Biochemist: What surface of the target does the binder cover?

Structural biologist: A patch of helices and loops, bearing arginines and aromatic side chains, on a PD-(D/E)XK endonuclease-like domain-containing protein from Cyanophyceae. Every structure and change in binding here is computed, not measured.

Biochemist: The target's sequence is: MRLSDRGHYGLAHTQKTTFKKNVRWYTVKTAPDTEPVKLPSVTSILDVTMPQNRRDTLVRAELAAPVDYQLRREAAIARGTAVDTWFKRCVVDGRAYGAPHPVERQCRRLLPLVRSIIRTGGPVWVDQVVHHADLGYAGTLDVVATLPIVGLACIELKTSAYTIWPEAVAEAQLQAIAYYLAWNRMHPDETLKAIATFHATPYMLHQQVIHDPTALGRANQLWLLRQRQFASRFNQMEM

The starting minibinder, 74 residues long, is: MLEVSVPFSEDDDEDTVDELVALAMDVLADEIYRRGLSDAQADRIEAQVRRRVRENLGSGRTVTITVSVDDDDD

What does Y33I do in the binder's first helix?

Structural biologist: Tyr33 has no assignable partners, because the starting binder cannot be placed reliably. Predicted affinity is about the same, placement stays uncertain, and the replacement is dropped.

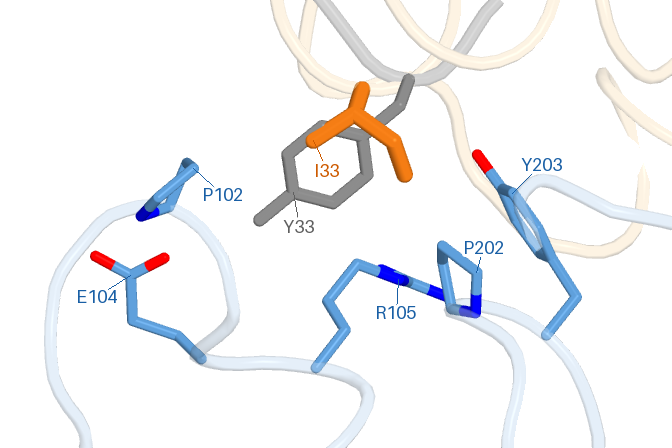
Y33I near target Pro102, Arg105 and Tyr203, with the old side chain gray, the new orange and target residues blue. Only one of the repeated predictions is pictured each time, with dashes for its possible hydrogen bonds; the description keeps to bonds found in a majority of the models.

Biochemist: And L20D, in the same helix?

Structural biologist: Leu20's partners are equally uncertain. The replacement is predicted to be tolerated, without gain, and is not kept, although Asp20 forms a salt bridge with target Arg60.

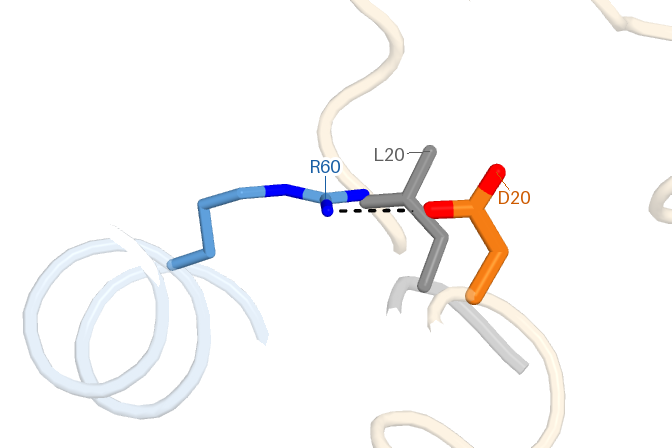
L20D beside target Arg60.

Biochemist: What about E19D next door?

Structural biologist: Glu19 also lacks dependable contacts. This candidate is predicted to bind about as well. Shortening the acid leaves the pose unresolved, and the starting sequence stays.

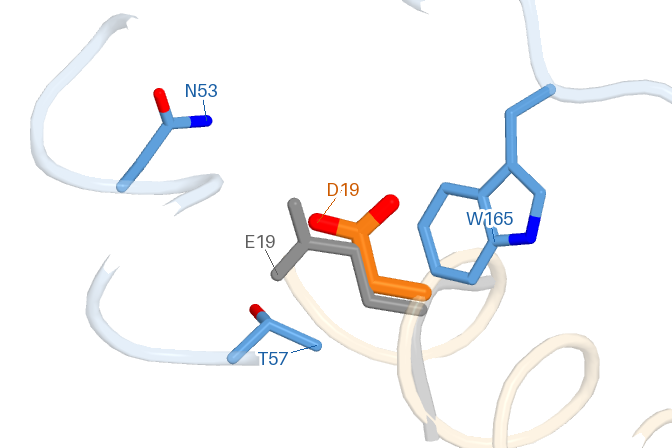
E19D with target Asn53, Thr57 and Trp165.

Biochemist: How does L23I fare, a turn further along?

Structural biologist: Leu23 has no defined partners. The candidate is predicted to bind better and becomes the parent sequence. Ile23 rests against target Arg60, Ala61 and Trp165. Both residues are hydrophobic, so isoleucine's shape may fit this patch better.

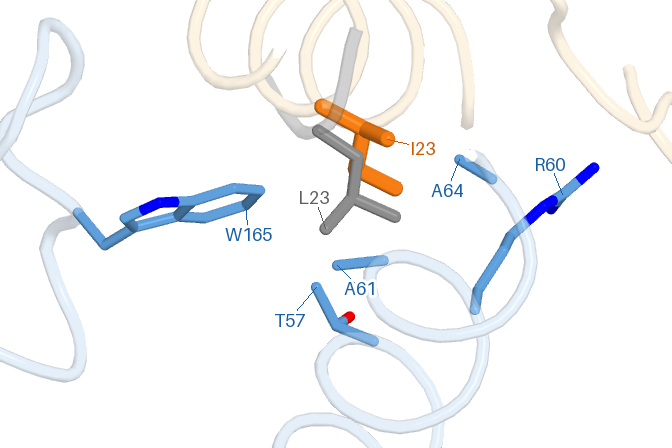
L23I with target Arg60, Ala61 and Trp165.

Biochemist: What about I23E, M25F and L37W together?

Structural biologist: Ile23 holds that patch, nearby Met25 lies against target Tyr162, and loop residue Leu37 hydrogen-bonds through its backbone to target Arg105 and Tyr203. Predicted affinity is far lower, so the parent sequence stays. No reliable pose remains. Burying a charge or adding bulk could be responsible, but the effects cannot be separated.

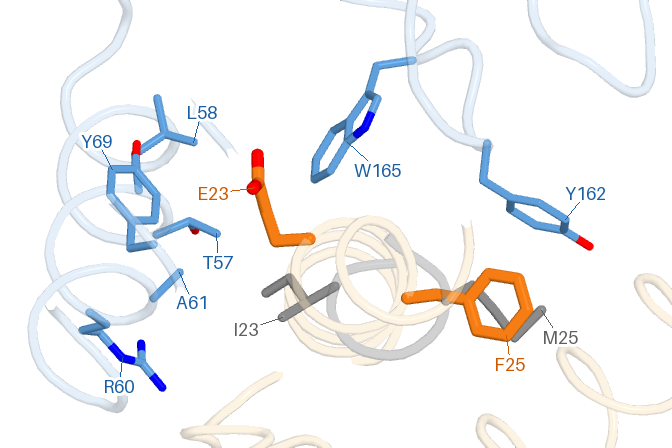
I23E and M25F with target Arg60, Tyr162 and Trp165.

Biochemist: And S9E, E19W and D43V?

Structural biologist: Loop residue Ser9 grazes target Arg60, and Asp43, in the second helix, grazes target Tyr162. Glu19 hydrogen-bonds to the target's Thr57 and lies against it and Trp165. The combination is predicted to be damaging and is discarded. Placement becomes uncertain, leaving no contacts to explain why.

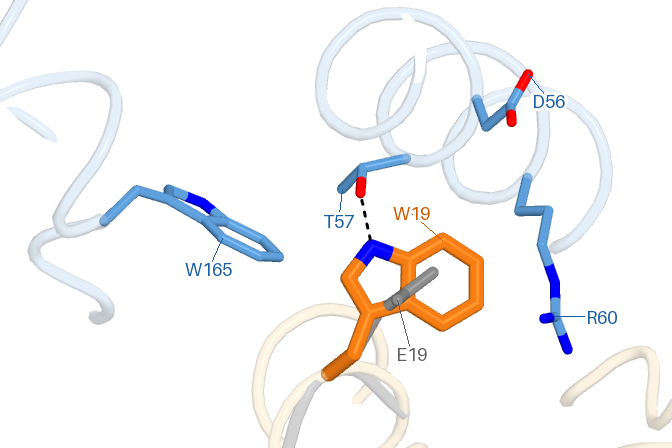
E19W with target Thr57, Arg60 and Trp165.

Biochemist: What comes of S9F, I32M and G36D?

Structural biologist: Ser9 skims target Arg60, Ile32 in the first helix meets target Tyr203, and loop residue Gly36 has no lasting partner. This candidate is predicted to bind far better and becomes the parent sequence. Phe9 lies against Arg60, Met32 reaches target Tyr162 as well as Tyr203, and Asp36 forms a salt bridge with target Arg105. Binder Pro7 gains target Leu63, while Leu37 loses its bond to Tyr203. Broader packing and complementary charge probably help, though no replacement can be credited alone.

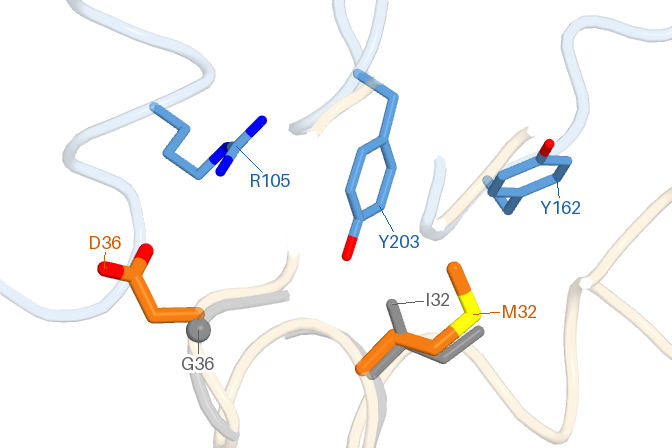
I32M and G36D with target Arg105, Tyr162 and Tyr203.

Biochemist: How about F8H, Y33H and E46A?

Structural biologist: Loop residue Phe8 brushes target Arg60. Tyr33 lies against the target's Pro102, Arg105 and Pro202, hydrogen-bonding to Glu104 and Pro102's backbone. Glu46, in the second helix, rests on and hydrogen-bonds to target Tyr162. Predicted affinity is much lower, and none is kept. His8 has no stable partner, His33 retains only the backbone bond, and Ala46 scarcely reaches Tyr162. Binder Pro7 and Asp12 lose their bonds to Arg60, though Glu19 gains a salt bridge there. Losing Glu46's interactions may contribute, but that is not isolated.

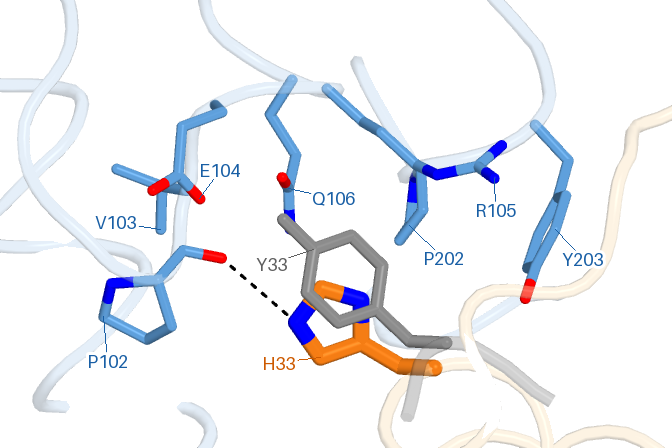
Y33H with target Pro102, Glu104 and Arg105.

Biochemist: And Y33E alone?

Structural biologist: It removes the ring beside target Pro102, Arg105 and Pro202. The replacement is predicted to be tolerated, with the parent sequence unchanged. Glu33 hydrogen-bonds to target Gln106 instead, suggesting that the ring's contacts are replaceable.

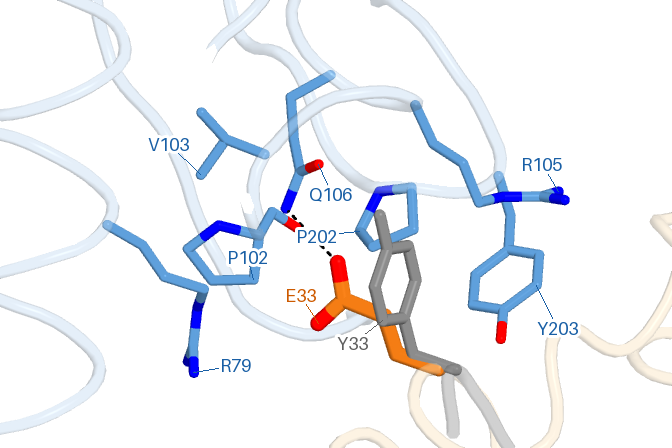
Y33E with target Pro102, Arg105 and Gln106.

Biochemist: What do E10A, I23N and A29S do?

Structural biologist: Loop residue Glu10 has no regular partner, Ile23 meets target Arg60, Ala61 and Trp165, and Ala29 in the first helix touches target Ala161. Predicted affinity hardly moves, so the parent sequence stands. Ala10 stays free, Ser29 keeps Ala161, and Asn23 only brushes Ala61. Contacts shift elsewhere, with binder Val27 settling against target Arg72, which perhaps offsets lost packing.

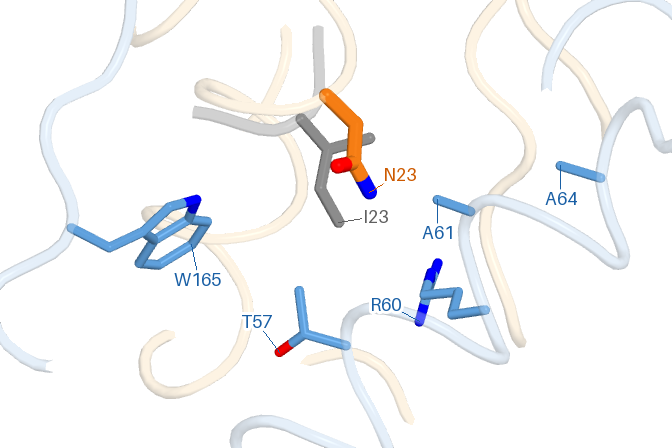
I23N with target Arg60, Ala61 and Trp165.

Biochemist: What about A42W, in the second helix?

Structural biologist: Ala42 sits against target Tyr203. The candidate is predicted to bind worse and is dropped. Trp42 touches target Tyr162 and Tyr203 and hydrogen-bonds to the latter, but binder Met32 loses both tyrosines. The large ring seems to displace a useful neighbor.

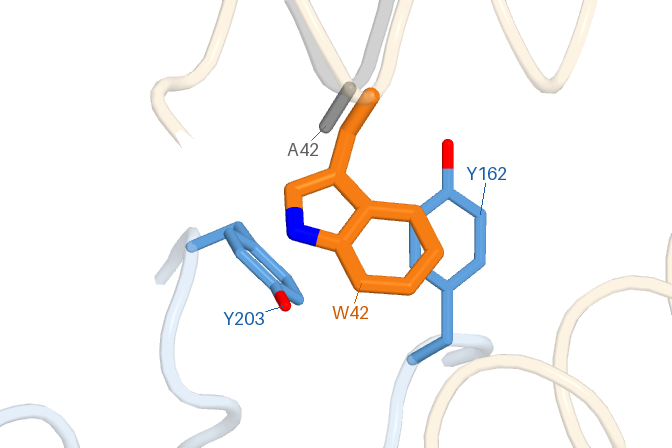
A42W with target Tyr162 and Tyr203.

Biochemist: And A22G, in the first helix?

Structural biologist: Ala22 contacts target Thr163 and Trp165, with a backbone hydrogen bond to Thr163. The replacement is predicted to be advantageous and joins the parent sequence. Gly22 keeps the bond but loses the packing, while binder Pro7 trades its bond to target Arg60 for packing. Removing the methyl might let the helix settle, but the contacts do not clearly explain the gain.

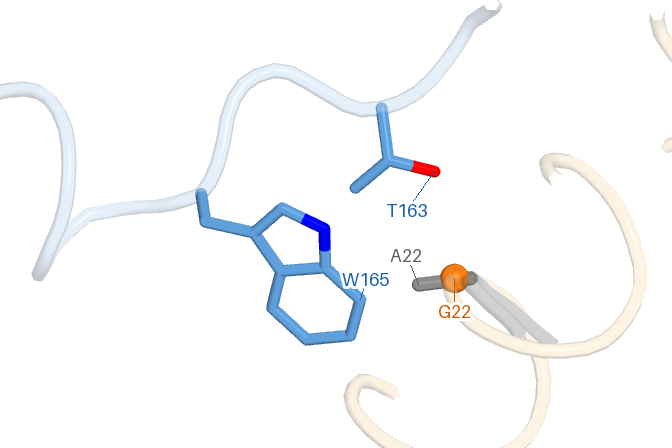
A22G with target Thr163 and Trp165.

Biochemist: How do E19L, D26Y and L37K fare?

Structural biologist: Glu19 meets target Thr57 and Trp165, and Leu37's backbone bonds to target Arg105. Asp26, in the first helix, hydrogen-bonds to the target's Trp165 and to Thr163's side chain and backbone. This candidate is predicted to bind far worse and is discarded. Leu19 packs without hydrogen bonding, Lys37 keeps the backbone bond, and Tyr26 merely skims target Arg72 and Thr163. Binder Pro7 and Asp12 also lose contacts. Breaking Asp26's network is a plausible cause, though not an isolated one.

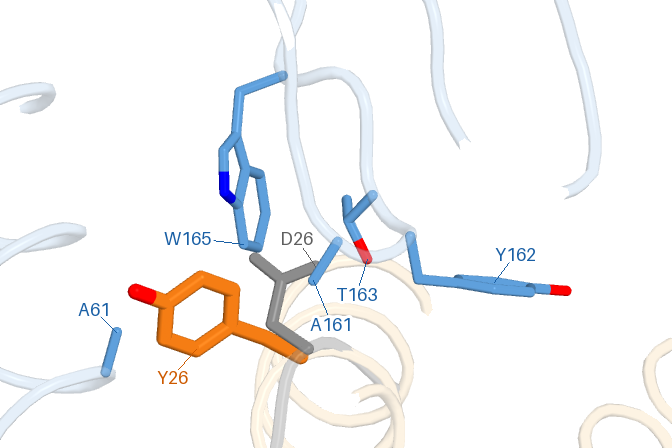
D26Y with target Tyr162, Thr163 and Trp165.

Biochemist: What does D13N do?

Structural biologist: Asp13 lies in a loop without persistent target contact. Predicted affinity is essentially unchanged, and the replacement is not kept. Asn13 is likewise unengaged, which probably explains it.

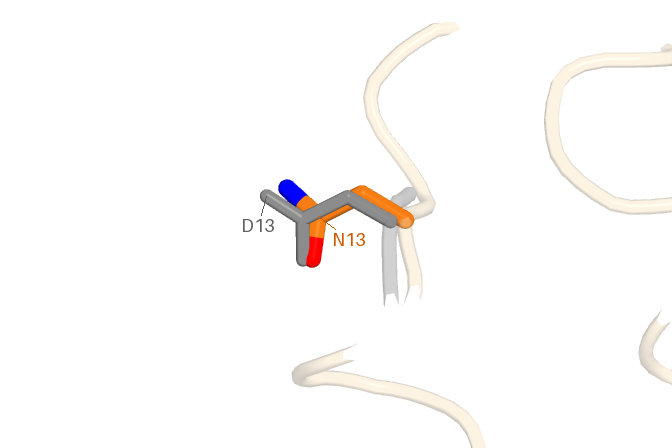
D13N, with no target residue close enough to draw.

Biochemist: And F9G, E19L and A42D?

Structural biologist: Phe9 covers target Arg60, Glu19 bonds to target Thr57, and Ala42 touches target Tyr203. Together they are predicted to be severely damaging, so the parent sequence stays. Asp42 gains a salt bridge with target Arg105 and Leu19 meets Thr57 and Arg60, but Gly9 hardly reaches Arg60 and binder Leu20 loses it. Poorer packing there, or a looser loop, may outweigh the new charge pair.

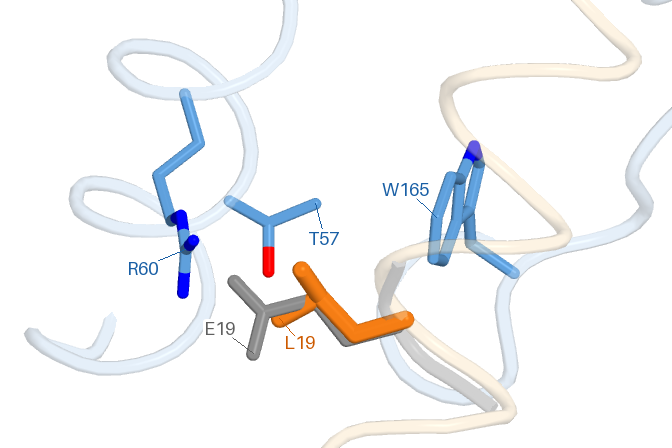
E19L with target Thr57, Arg60 and Trp165.

Biochemist: What about Y33E with Gly22 present?

Structural biologist: Tyr33 still engages target Pro102, Glu104, Arg105 and Pro202. The candidate is predicted to bind about equally well and is not adopted. Glu33 makes only glancing contacts, again suggesting that the ring is dispensable.

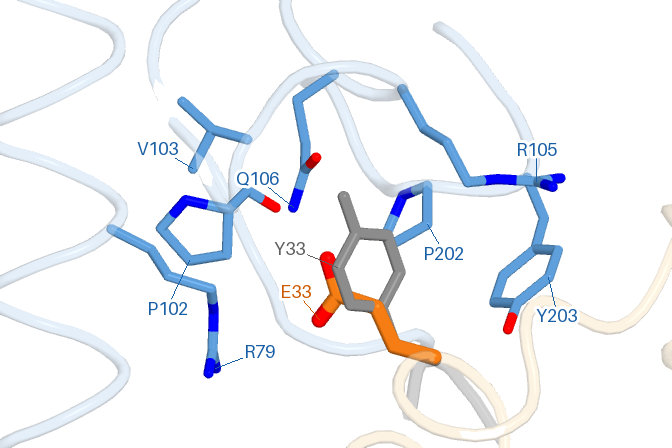
Y33E with target Arg79, Pro102 and Gln106.

Biochemist: And E19K?

Structural biologist: Glu19 hydrogen-bonds to the target's Thr57 and rests against it and Trp165. Reversing the charge is predicted to be tolerated, and the parent sequence stands. Lys19 keeps only the packing with Thr57, so the acid appears unnecessary.

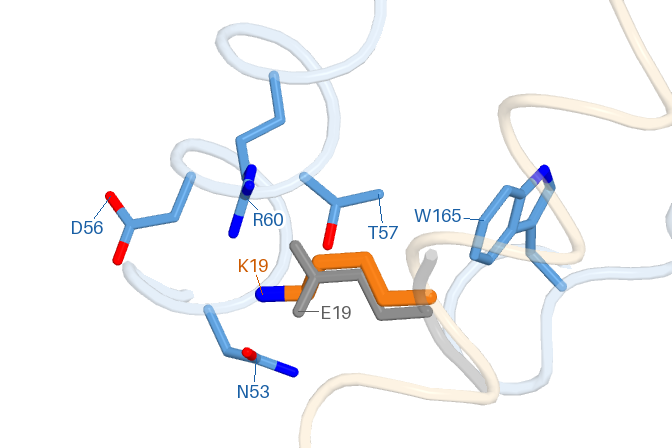
E19K with target Thr57, Arg60 and Trp165.

Biochemist: Which candidate is best overall?

Structural biologist: The one carrying S9F, A22G, L23I, I32M and G36D. It has a confidently modelled interface and is predicted to bind far better than the start: MLEVSVPFFEDDDEDTVDELVGIAMDVLADEMYRRDLSDAQADRIEAQVRRRVRENLGSGRTVTITVSVDDDDD

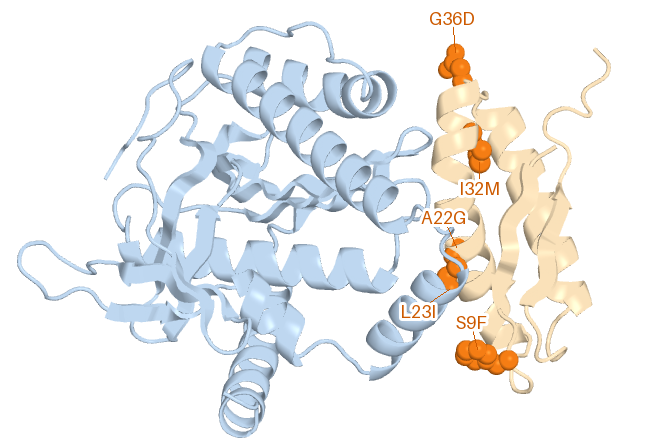
The final complex, target pale blue and binder pale orange, with side chains that differ from the start as orange spheres.

Biochemist: So what does this target want from a binder?

Structural biologist: The predictions favor acids facing its arginines: binder Asp12 at Arg60, Asp30 at Arg72 and Arg79, Asp36 at Arg105, and Asp39 at Arg105 and Arg109. They favor nonpolar packing, with binder Pro7, Phe9, Leu20 and Ile23 around target Arg60, and Met25 and Met32 against target Tyr162. Binder Asp26 supplies hydrogen bonds to target Thr163 and Trp165, as Glu46 does to Tyr162. Most of these roles are inferred from contacts or grouped replacements.

Single replacements favor isoleucine over leucine at binder position 23, glycine over alanine at 22, and alanine over tryptophan at 42, while 13, 19 and 33 allow some variety. The predictions argue against bulk that displaces a neighbor and, less certainly, against stripping away Phe9's packing or the hydrogen bonds of Asp26 and Glu46.